Q: The target is a bacterial DUF1330 domain-containing protein, with this sequence: MSAFLIFHGTIIDADKFSEYAQAVPATLSPFDGSITLRGKADSVLCGKHQHAIIASLRFPDLQSAHGWYHSPAYQALIPKRDQAADFTVISYEALD

The starting antibody Fv, numbered sequentially along each chain, is: VH: EVQLVESGGGLVQPGGSLRLSCAASGFSISDYYIHWVRQAPGKGLEWVAAISASSGRIYYADSVKGRFTISADTSKNTAYLQMNSLRAEDTAVYYCSRWDYATQDAVWGQGTLVTVSS VL: DIQMTQSPSSLSASVGDRVTITCRASQDIYKALAWYQQKPGKAPKLLIYSADNLKSGVPSRFSGSRSGTDFTLTISSLQPEDFATYYCQQVLGHIWTFGQGTKVEIK

Co-folded model of the target and the binder:
Amino acid sequence: MSAFLIFHGTIIDADKFSEYAQAVPATLSPFDGSITLRGKADSVLCGKHQHAIIASLRFPDLQSAHGWYHSPAYQALIPKRDQAADFTVISYEALD
Amino acid sequence: EVQLVESGGGLVQPGGSLRLSCAASGFSISDYYIHWVRQAPGKGLEWVAAISASSGRIYYADSVKGRFTISADTSKNTAYLQMNSLRAEDTAVYYCSRWDYATQDAVWGQGTLVTVSS
Amino acid sequence: DIQMTQSPSSLSASVGDRVTITCRASQDIYKALAWYQQKPGKAPKLLIYSADNLKSGVPSRFSGSRSGTDFTLTISSLQPEDFATYYCQQVLGHIWTFGQGTKVEIK
Repeated sequence: MSAFLIFHGTIIDADKFSEYAQAVPATLSPFDGSITLRGKADSVLCGKHQHAIIASLRFPDLQSAHGWYHSPAYQALIPKRDQAADFTVISYEALD
Repeated sequence: EVQLVESGGGLVQPGGSLRLSCAASGFSISDYYIHWVRQAPGKGLEWVAAISASSGRIYYADSVKGRFTISADTSKNTAYLQMNSLRAEDTAVYYCSRWDYATQDAVWGQGTLVTVSS
Repeated sequence: DIQMTQSPSSLSASVGDRVTITCRASQDIYKALAWYQQKPGKAPKLLIYSADNLKSGVPSRFSGSRSGTDFTLTISSLQPEDFATYYCQQVLGHIWTFGQGTKVEIK
């Protein structure tokens, strides 16, 4: 089963976010990860949600998704990430 | 207790075939990539191949690509390395190993010796 | 395609000596580097993970450090049981690469 991560975020510092975002792709390729969707929230049609942006990252499996998130390469970017944006990150097993 | 145990090593002639087994206990192989690493006598460690038992994703070192096939059977909690067209330079102790990125920890088996000799 | 260049290939030292082993990565691997000890006839034993984190149960005389793509394993005061071969390993993703190894001989 393939896997994906959803990053729900609110940008705090646009310049730092740009630096963080530019560094992320190099950390993904060792795990065969890729960014598949990026979006800006339009409106909440039902329920409650307060983040302004979304990114979807796809991986071959949950092991790769969790391996990437916990990898020394990605973990090194987290201080910049946290200065740049407020994120909620959830991993998902893809359903067919 | 988390454990990996290799088996299936032995003496084989050049051009021959052999299948190695890596039996796991204390964890499910479907939660990890299982790796094969070999070590020729008196030499260093060389990574050979990796598989995800859950997704079937596979990686090979260039030195074995086309000759070796890695596979897994989740019902037996075991990974395999099918070695074909064996050469003298394939003589080595073959280890299986697992890396856990969440805990940054490694598990290794004891190794199994493959000797390719006329 | 990441190469790990480890040096020296061997060394001799006395009990109590400070020993330093280095690995250089051919590209940035961040802190995705492990150090192993291997004794004859045994599987490798993990000493250091994430470049500088000591594995639980490993003596505090072992330490790791990183400067860019250069990584160092240090044994602050060599003991008789430290006679072994040491390897670095990059664990950046699903494809691994090992250094060539360093054989440490006592006396």

A: All structures and binding effects discussed here are inferred by computation, not observed in experiments.

Q: Round one changes heavy-chain tyrosine 101 to histidine and light-chain glycine 93 to aspartate. What happens?

A: The pair is predicted to be very harmful. Tyr101, in CDR-H3, lies against the target's Phe31 and Gly67, while Gly93, in CDR-L3, grazes target Pro30 and Phe31. The variant has no reliable modelled position on the target. Both substitutions bring polarity to a nonpolar patch, but their effects cannot be separated here.

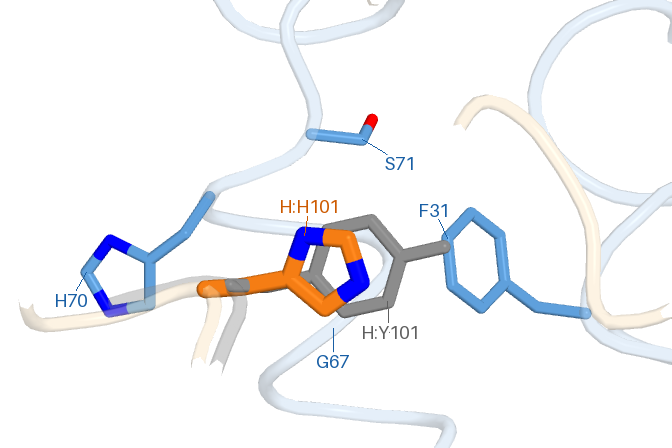
Heavy-chain tyrosine 101 to histidine is overlaid on the earlier pose near target Phe31 and Gly67, with the old side chain gray, the new one orange and target residues blue. Only one of the repeated predictions is pictured each time, with dashes for its possible hydrogen bonds; the text goes by what most predictions agree on, which may be fewer bonds.

Q: What about heavy-chain serine 30 to tyrosine with heavy-chain arginine 57 to alanine?

A: Together they are predicted to be harmless, though no improvement. Position 30, in CDR-H1, hydrogen-bonds to target Gln63 through its backbone, which tyrosine preserves. Arg57, in CDR-H2, forms a salt bridge with target Asp32 and rests on Asp32 and Pro60; alanine gives this up and only brushes target Asp61. The bridge seems dispensable, at least in this combination. Neither substitution is kept.

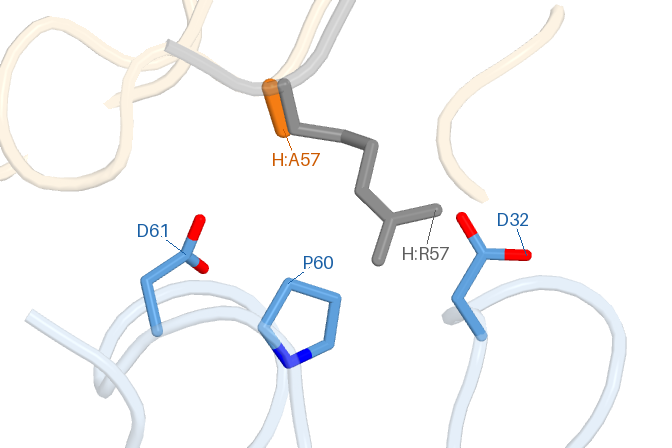
Heavy-chain arginine 57 to alanine is shown with target Asp32, Pro60 and Asp61.

Q: How does heavy-chain tyrosine 101 to leucine fare?

A: It is expected to be a much weaker binder. The ring that covers target Phe31 and Gly67 is gone, and no dependable complex emerges. Leucine is hydrophobic, so that property alone appears insufficient. Glycine leaves a shallow spot on the target's helix, which a flat ring probably covers better than a branched chain.

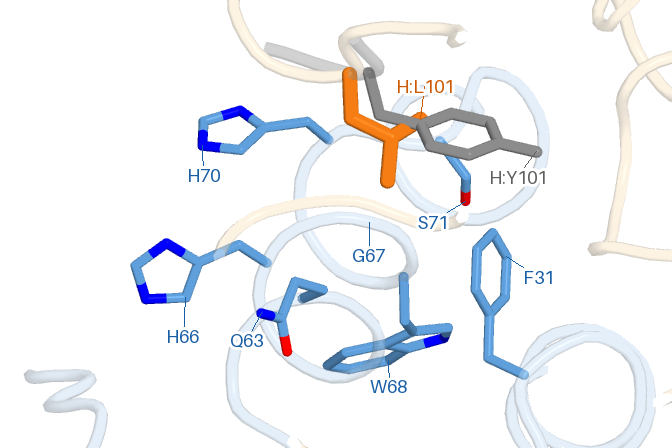
Heavy-chain tyrosine 101 to leucine is overlaid on the earlier pose near target Phe31, Gly67 and His70.

Q: And light-chain tyrosine 30 to arginine?

A: This is predicted to impair binding severely. Tyr30, in CDR-L1, sits against Ala73 on a target helix, whereas with arginine the antibody's placement becomes uncertain. A flexible, charged side chain is probably a poor partner for alanine's methyl group.

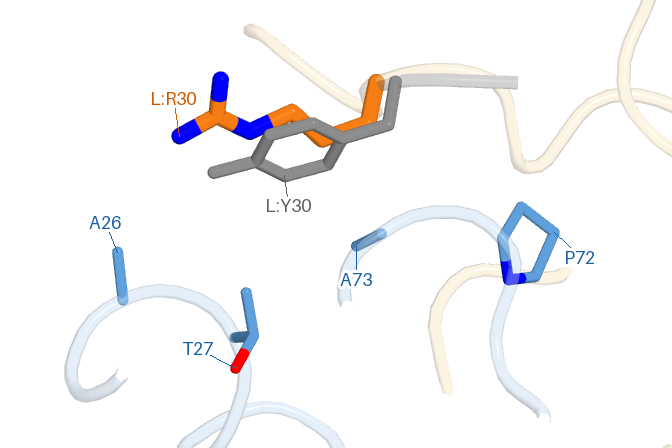
Light-chain tyrosine 30 to arginine is shown near target Pro72 and Ala73.

Q: The next round takes heavy-chain serine 30 to arginine. What follows?

A: It performs about the same in silico and is not adopted. The backbone hydrogen bond to target Gln63 survives, as it does with tyrosine. Three very different side chains give the same contact, suggesting that side-chain identity matters little here.

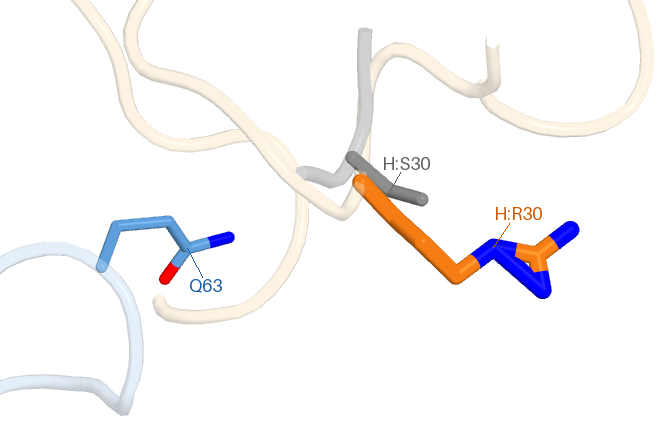
Heavy-chain serine 30 to arginine is shown beside target Gln63.

Q: What does heavy-chain aspartate 31 to lysine do?

A: The charge reversal is predicted to be harmless, with no gain. Either residue only skims target Gln63, so this CDR-H1 position looks peripheral. Elsewhere, heavy-chain Tyr59 stops resting on target Asp32, and light-chain His94 loses its backbone hydrogen bond to target Pro30, with no evident net cost. The working design remains the starting one.

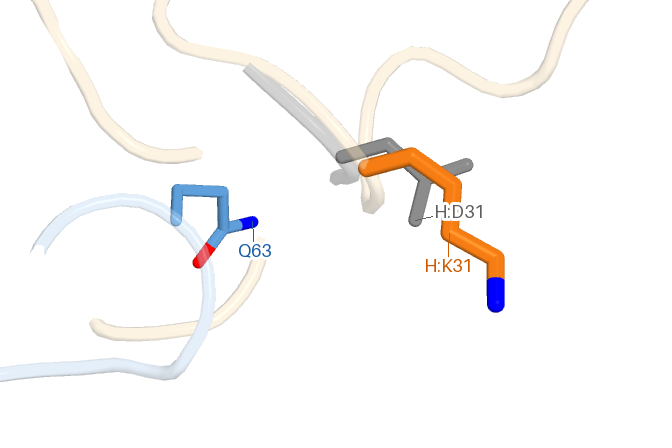
Heavy-chain aspartate 31 to lysine is shown beside target Gln63.

Q: What is the outcome for light-chain glycine 93 to valine?

A: It underperforms badly in silico. Glycine makes only glancing contact with target Pro30 and Phe31, yet valine leaves no credible binding arrangement. There may be no room for a side chain, or the loop may need a backbone shape that only glycine adopts easily. Either could also apply to the earlier aspartate.

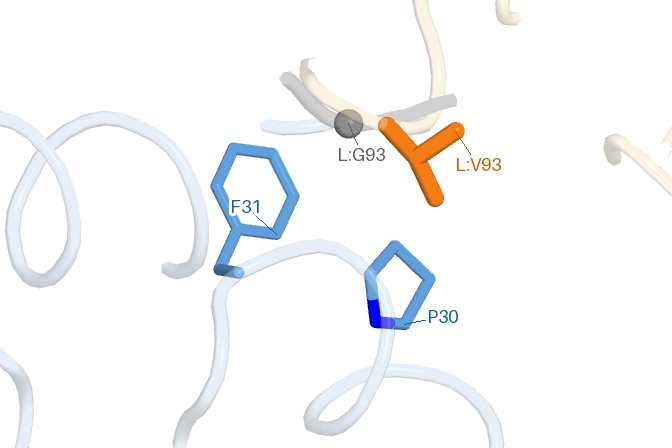
Light-chain glycine 93 to valine is overlaid on the earlier pose next to target Pro30 and Phe31.

Q: Suppose heavy-chain alanine 102 to isoleucine is paired with light-chain glycine 93 to aspartate?

A: That variant is expected to be a far weaker binder. Ala102, in CDR-H3, normally rests on target His70, and Gly93 lies by target Pro30 and Phe31, but now the complex cannot be modelled with confidence. Every replacement of Gly93 so far accompanies a large predicted loss, so this says little about isoleucine itself.

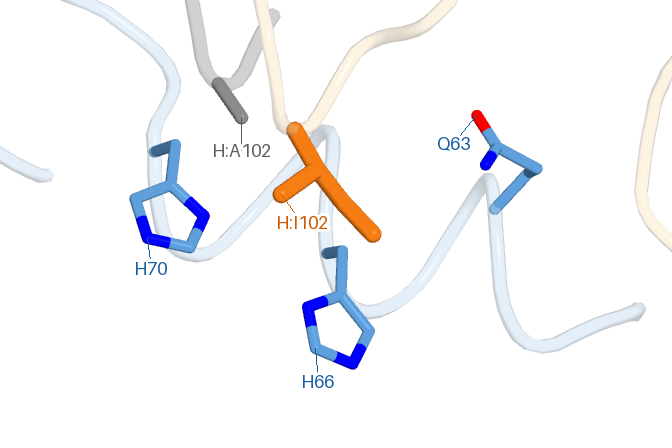
Heavy-chain alanine 102 to isoleucine is shown near target Gln63, His66 and His70.

Q: How about light-chain leucine 92 to tyrosine with light-chain histidine 94 to phenylalanine?

A: The combination is predicted to be harmful. In CDR-L3, Leu92 leans on target Pro30. His94 touches target Phe31 and Ser64, hydrogen-bonds to Ser64, and makes a backbone hydrogen bond with Pro30. The variant's placement is unresolved. Added bulk or the loss of histidine's polar ring could be responsible.

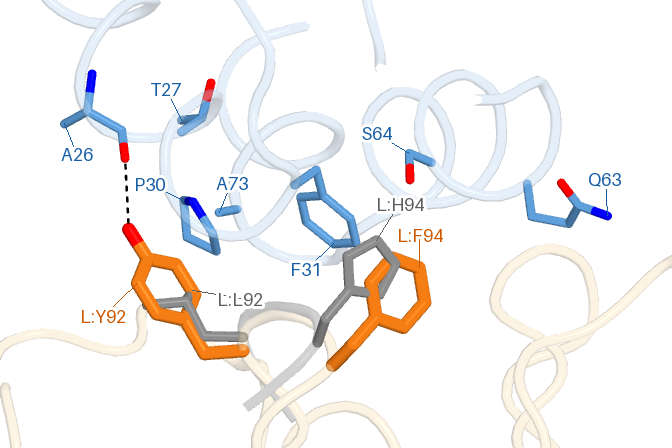
Light-chain leucine 92 to tyrosine and histidine 94 to phenylalanine are shown near target Pro30, Phe31 and Ser64.

Q: What comes of heavy-chain glutamine 104 to leucine?

A: It is predicted to impair binding greatly. Gln104, in CDR-H3, hydrogen-bonds to the backbone of target His70, and with leucine no trustworthy complex is found. Leucine is similar in size but lacks the amide, so it may leave that backbone group covered without a partner.

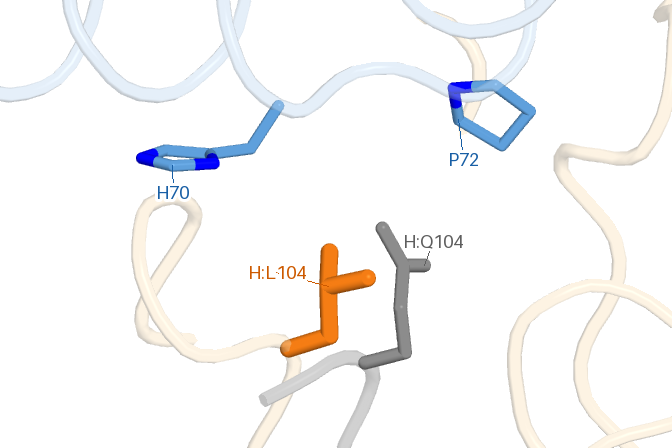
Heavy-chain glutamine 104 to leucine is shown with target His70 and Pro72.

Q: And heavy-chain serine 55 to glutamate?

A: This is predicted to be strongly harmful. Ser55, in CDR-H2, nestles against target Asp61 and hydrogen-bonds to it; the glutamate variant has no convincing fit. Replacing a small hydrogen-bond donor with a longer, negative side chain probably both crowds and repels the aspartate.

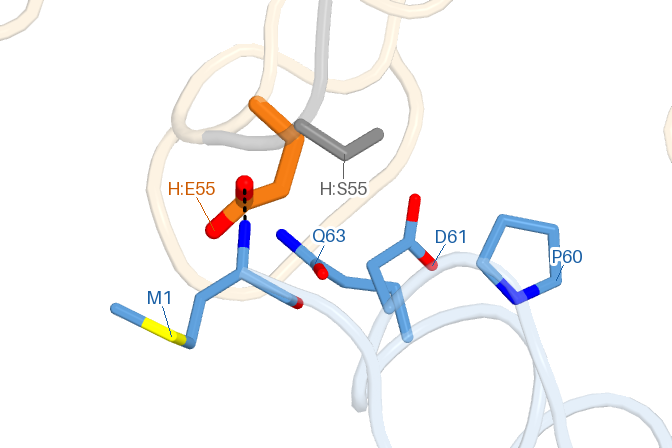
Heavy-chain serine 55 to glutamate is shown near target Pro60, Asp61 and Gln63.

Q: What happens with heavy-chain tyrosine 101 to phenylalanine?

A: It is predicted to improve binding, and it joins the working design. Phenylalanine covers target Phe31 and Gly67 just as tyrosine does, although light-chain His94 loses its backbone bond to target Pro30. No new contact at position 101 explains the gain. Given the histidine and leucine variants, the site seems to prefer a six-membered aromatic ring, and the hydroxyl may be costly to bury.

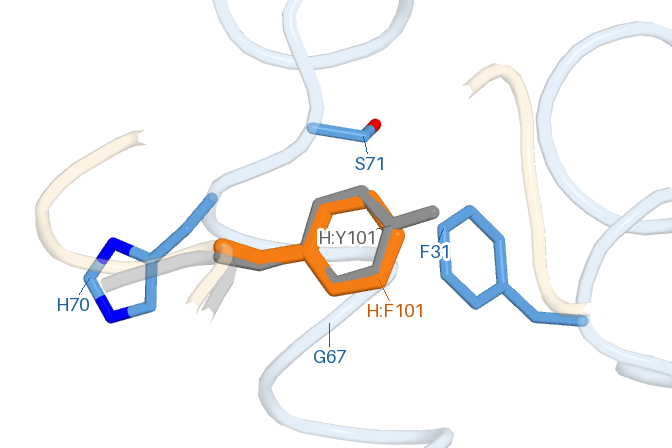
Heavy-chain tyrosine 101 to phenylalanine is shown against target Phe31 and Gly67.

Q: On that background, what do heavy-chain alanine 102 to valine and light-chain histidine 94 to phenylalanine do?

A: They underperform the working design in silico. Valine retains alanine's contact with target His70. Phe94 touches target Phe31 and Ser64 but cannot make histidine's hydrogen bond to Ser64. Heavy-chain Tyr33 also loses a hydrogen bond it makes to that serine in the working design. These polar losses are a plausible cause, though valine's share is unknown.

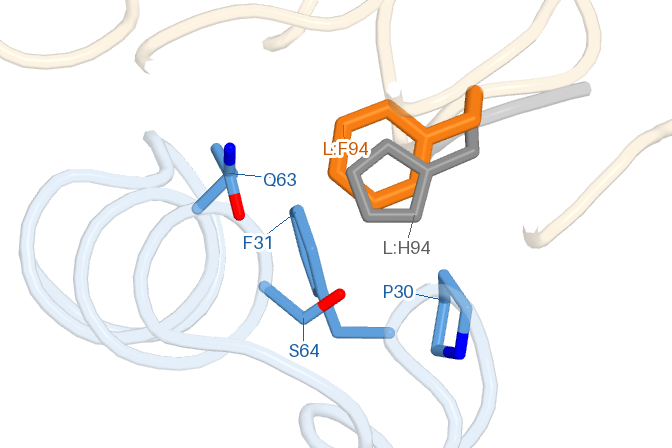
Light-chain histidine 94 to phenylalanine is shown with target Phe31 and Ser64.

Q: What if light-chain tyrosine 30 to phenylalanine accompanies light-chain histidine 94 to phenylalanine?

A: A weaker binder is expected. Phe30 preserves the contact with target Ala73, but Phe94 again lacks the hydrogen bond to target Ser64. Heavy-chain Tyr33 loses its bond to Ser64 and its packing on target Asp61, and heavy-chain Arg57 no longer lies against target Asp32. Position 30 cannot be judged separately.

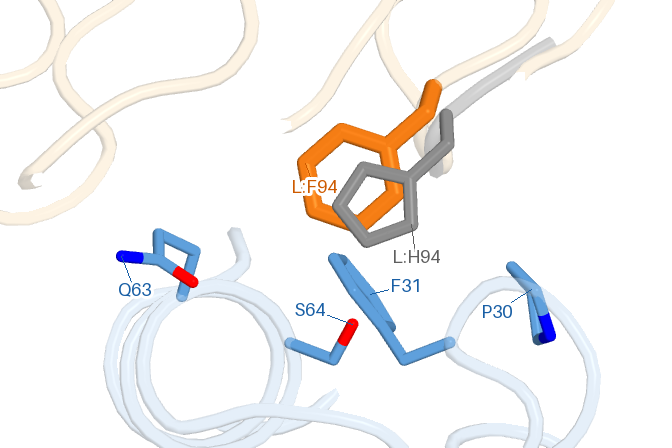
Light-chain histidine 94 to phenylalanine is shown among target Pro30, Phe31 and Ser64.

Q: And light-chain histidine 94 to phenylalanine by itself?

A: Alone, it is also predicted to be harmful. The ring sits against target Phe31 and Ser64, but its hydrogen bond to the serine is gone. Histidine apparently suits this mixed site because it offers both a ring and polar nitrogens. This substitution could account for the losses in all three pairs containing it.

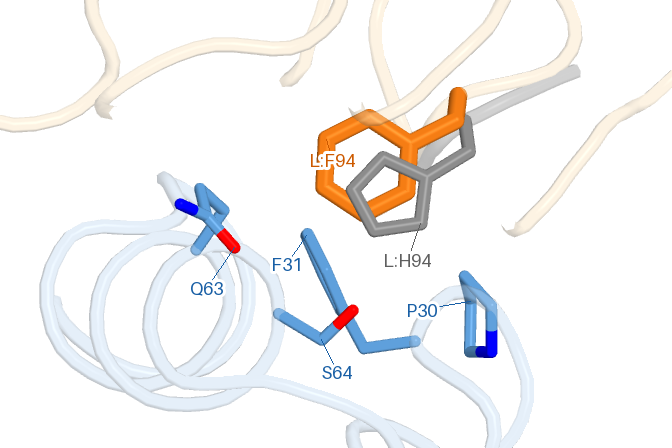
The single substitution of light-chain histidine 94 to phenylalanine is shown near target Phe31 and Ser64.

Q: The next round combines heavy-chain arginine 57 to lysine with light-chain serine 50 to valine. How does it do?

A: It outperforms the working design in silico, and both substitutions are carried forward. Lysine retains the salt bridge to target Asp32 and the contact with Pro60, though it no longer packs against Asp32. In CDR-L2, Ser50 scarcely reaches target Pro72, whereas valine settles against its nonpolar ring. That added packing is a plausible source of the gain, but neither substitution appears alone, so credit stays with the pair.

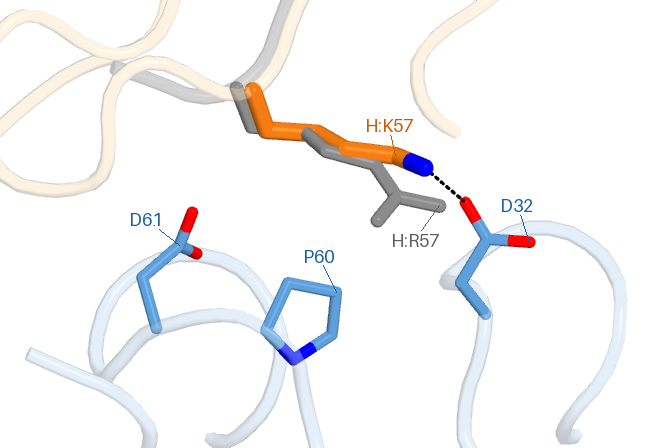
Heavy-chain arginine 57 to lysine is shown with target Asp32 and Pro60.

Q: What about heavy-chain tyrosine 32 to threonine with heavy-chain tyrosine 59 to phenylalanine?

A: These are predicted to impair binding sharply. Position 32, in CDR-H1, only brushes target Gln63 before and after. In CDR-H2, removing Tyr59's hydroxyl ends its hydrogen bond to target Asp32 and leaves no lasting contact, while heavy-chain Lys57 slips off target Pro60. The hydroxyl may matter, but losing the ring at position 32 could also disturb the antibody's own loops.

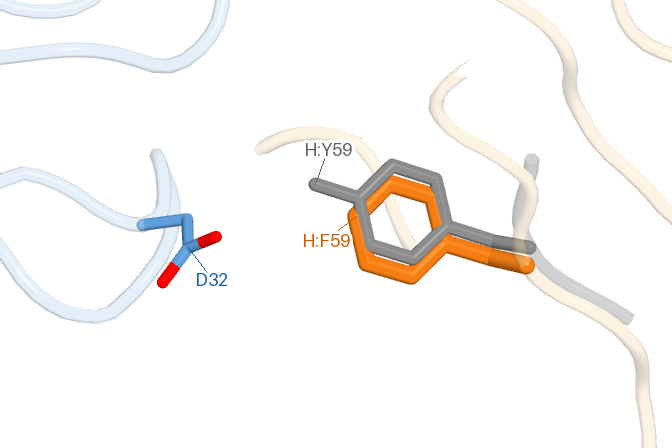
Heavy-chain tyrosine 59 to phenylalanine is shown beside target Asp32.

Q: And heavy-chain serine 52 to glycine with light-chain leucine 92 to asparagine?

A: The pair is predicted to be harmless but no better, so it is not kept. Gly52, in CDR-H2, gives up serine's hydrogen bond to target Asp61 and hardly reaches it. Asn92 still rests on target Pro30, and light-chain His94 gains packing against target Ser64. Both positions may be tolerant, or the effects may offset each other.

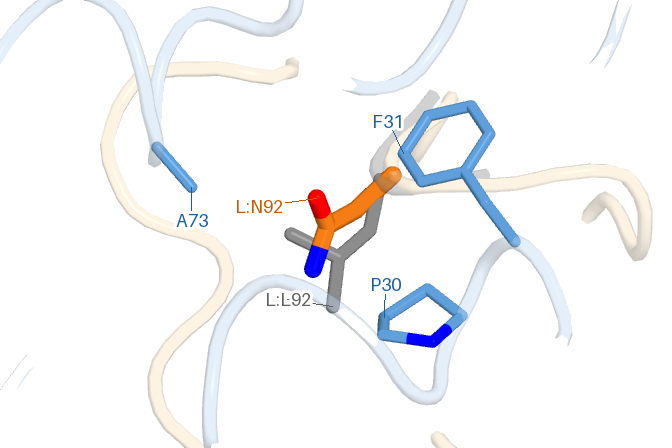
Light-chain leucine 92 to asparagine is shown near target Pro30 and Phe31.

Q: Which design comes out best overall?

A: The one carrying heavy-chain tyrosine 101 to phenylalanine, heavy-chain arginine 57 to lysine and light-chain serine 50 to valine. It is expected to be a much stronger binder than the starting antibody, although its modelled interface is only moderately certain.

Its sequence is: VH: EVQLVESGGGLVQPGGSLRLSCAASGFSISDYYIHWVRQAPGKGLEWVAAISASSGKIYYADSVKGRFTISADTSKNTAYLQMNSLRAEDTAVYYCSRWDFATQDAVWGQGTLVTVSS VL: DIQMTQSPSSLSASVGDRVTITCRASQDIYKALAWYQQKPGKAPKLLIYVADNLKSGVPSRFSGSRSGTDFTLTISSLQPEDFATYYCQQVLGHIWTFGQGTKVEIK

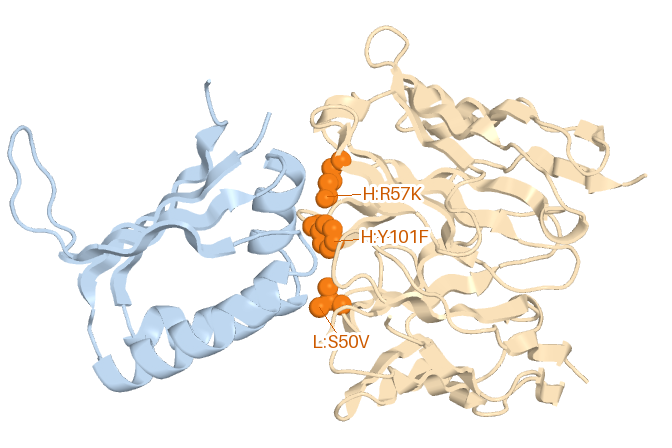
The final complex is shown with the target pale blue, the binder pale orange and the side chains that differ from the start as orange spheres.

Q: What does this target want from a binder?

A: The predictions favor nonpolar cover for its nonpolar patches: phenylalanine at heavy-chain 101 over target Phe31 and Gly67, and an aromatic ring at light-chain 30 over target Ala73. Light-chain Ala32 and Val50 meet target Pro72, with valine supported only alongside heavy-chain Lys57.

They also favor partners for its polar groups. Light-chain His94 bonds to target Ser64, and heavy-chain Gln104 to the backbone of target His70. Heavy-chain hydroxyls serve the rest: Tyr33 and Ser55 at target Asp61, Ser54 at target Gln63 and probably Tyr59 at target Asp32, where Lys57 adds a salt bridge. Heavy-chain positions 30 and 31 look permissive, and heavy-chain 52 and light-chain 92 may be too.

The predictions argue against replacing light-chain Gly93, putting an acid beside target Asp61, losing the aromatic ring at heavy-chain 101 or light-chain 30, and trading the hydrogen bonds of light-chain His94 or heavy-chain Gln104 for hydrophobic bulk.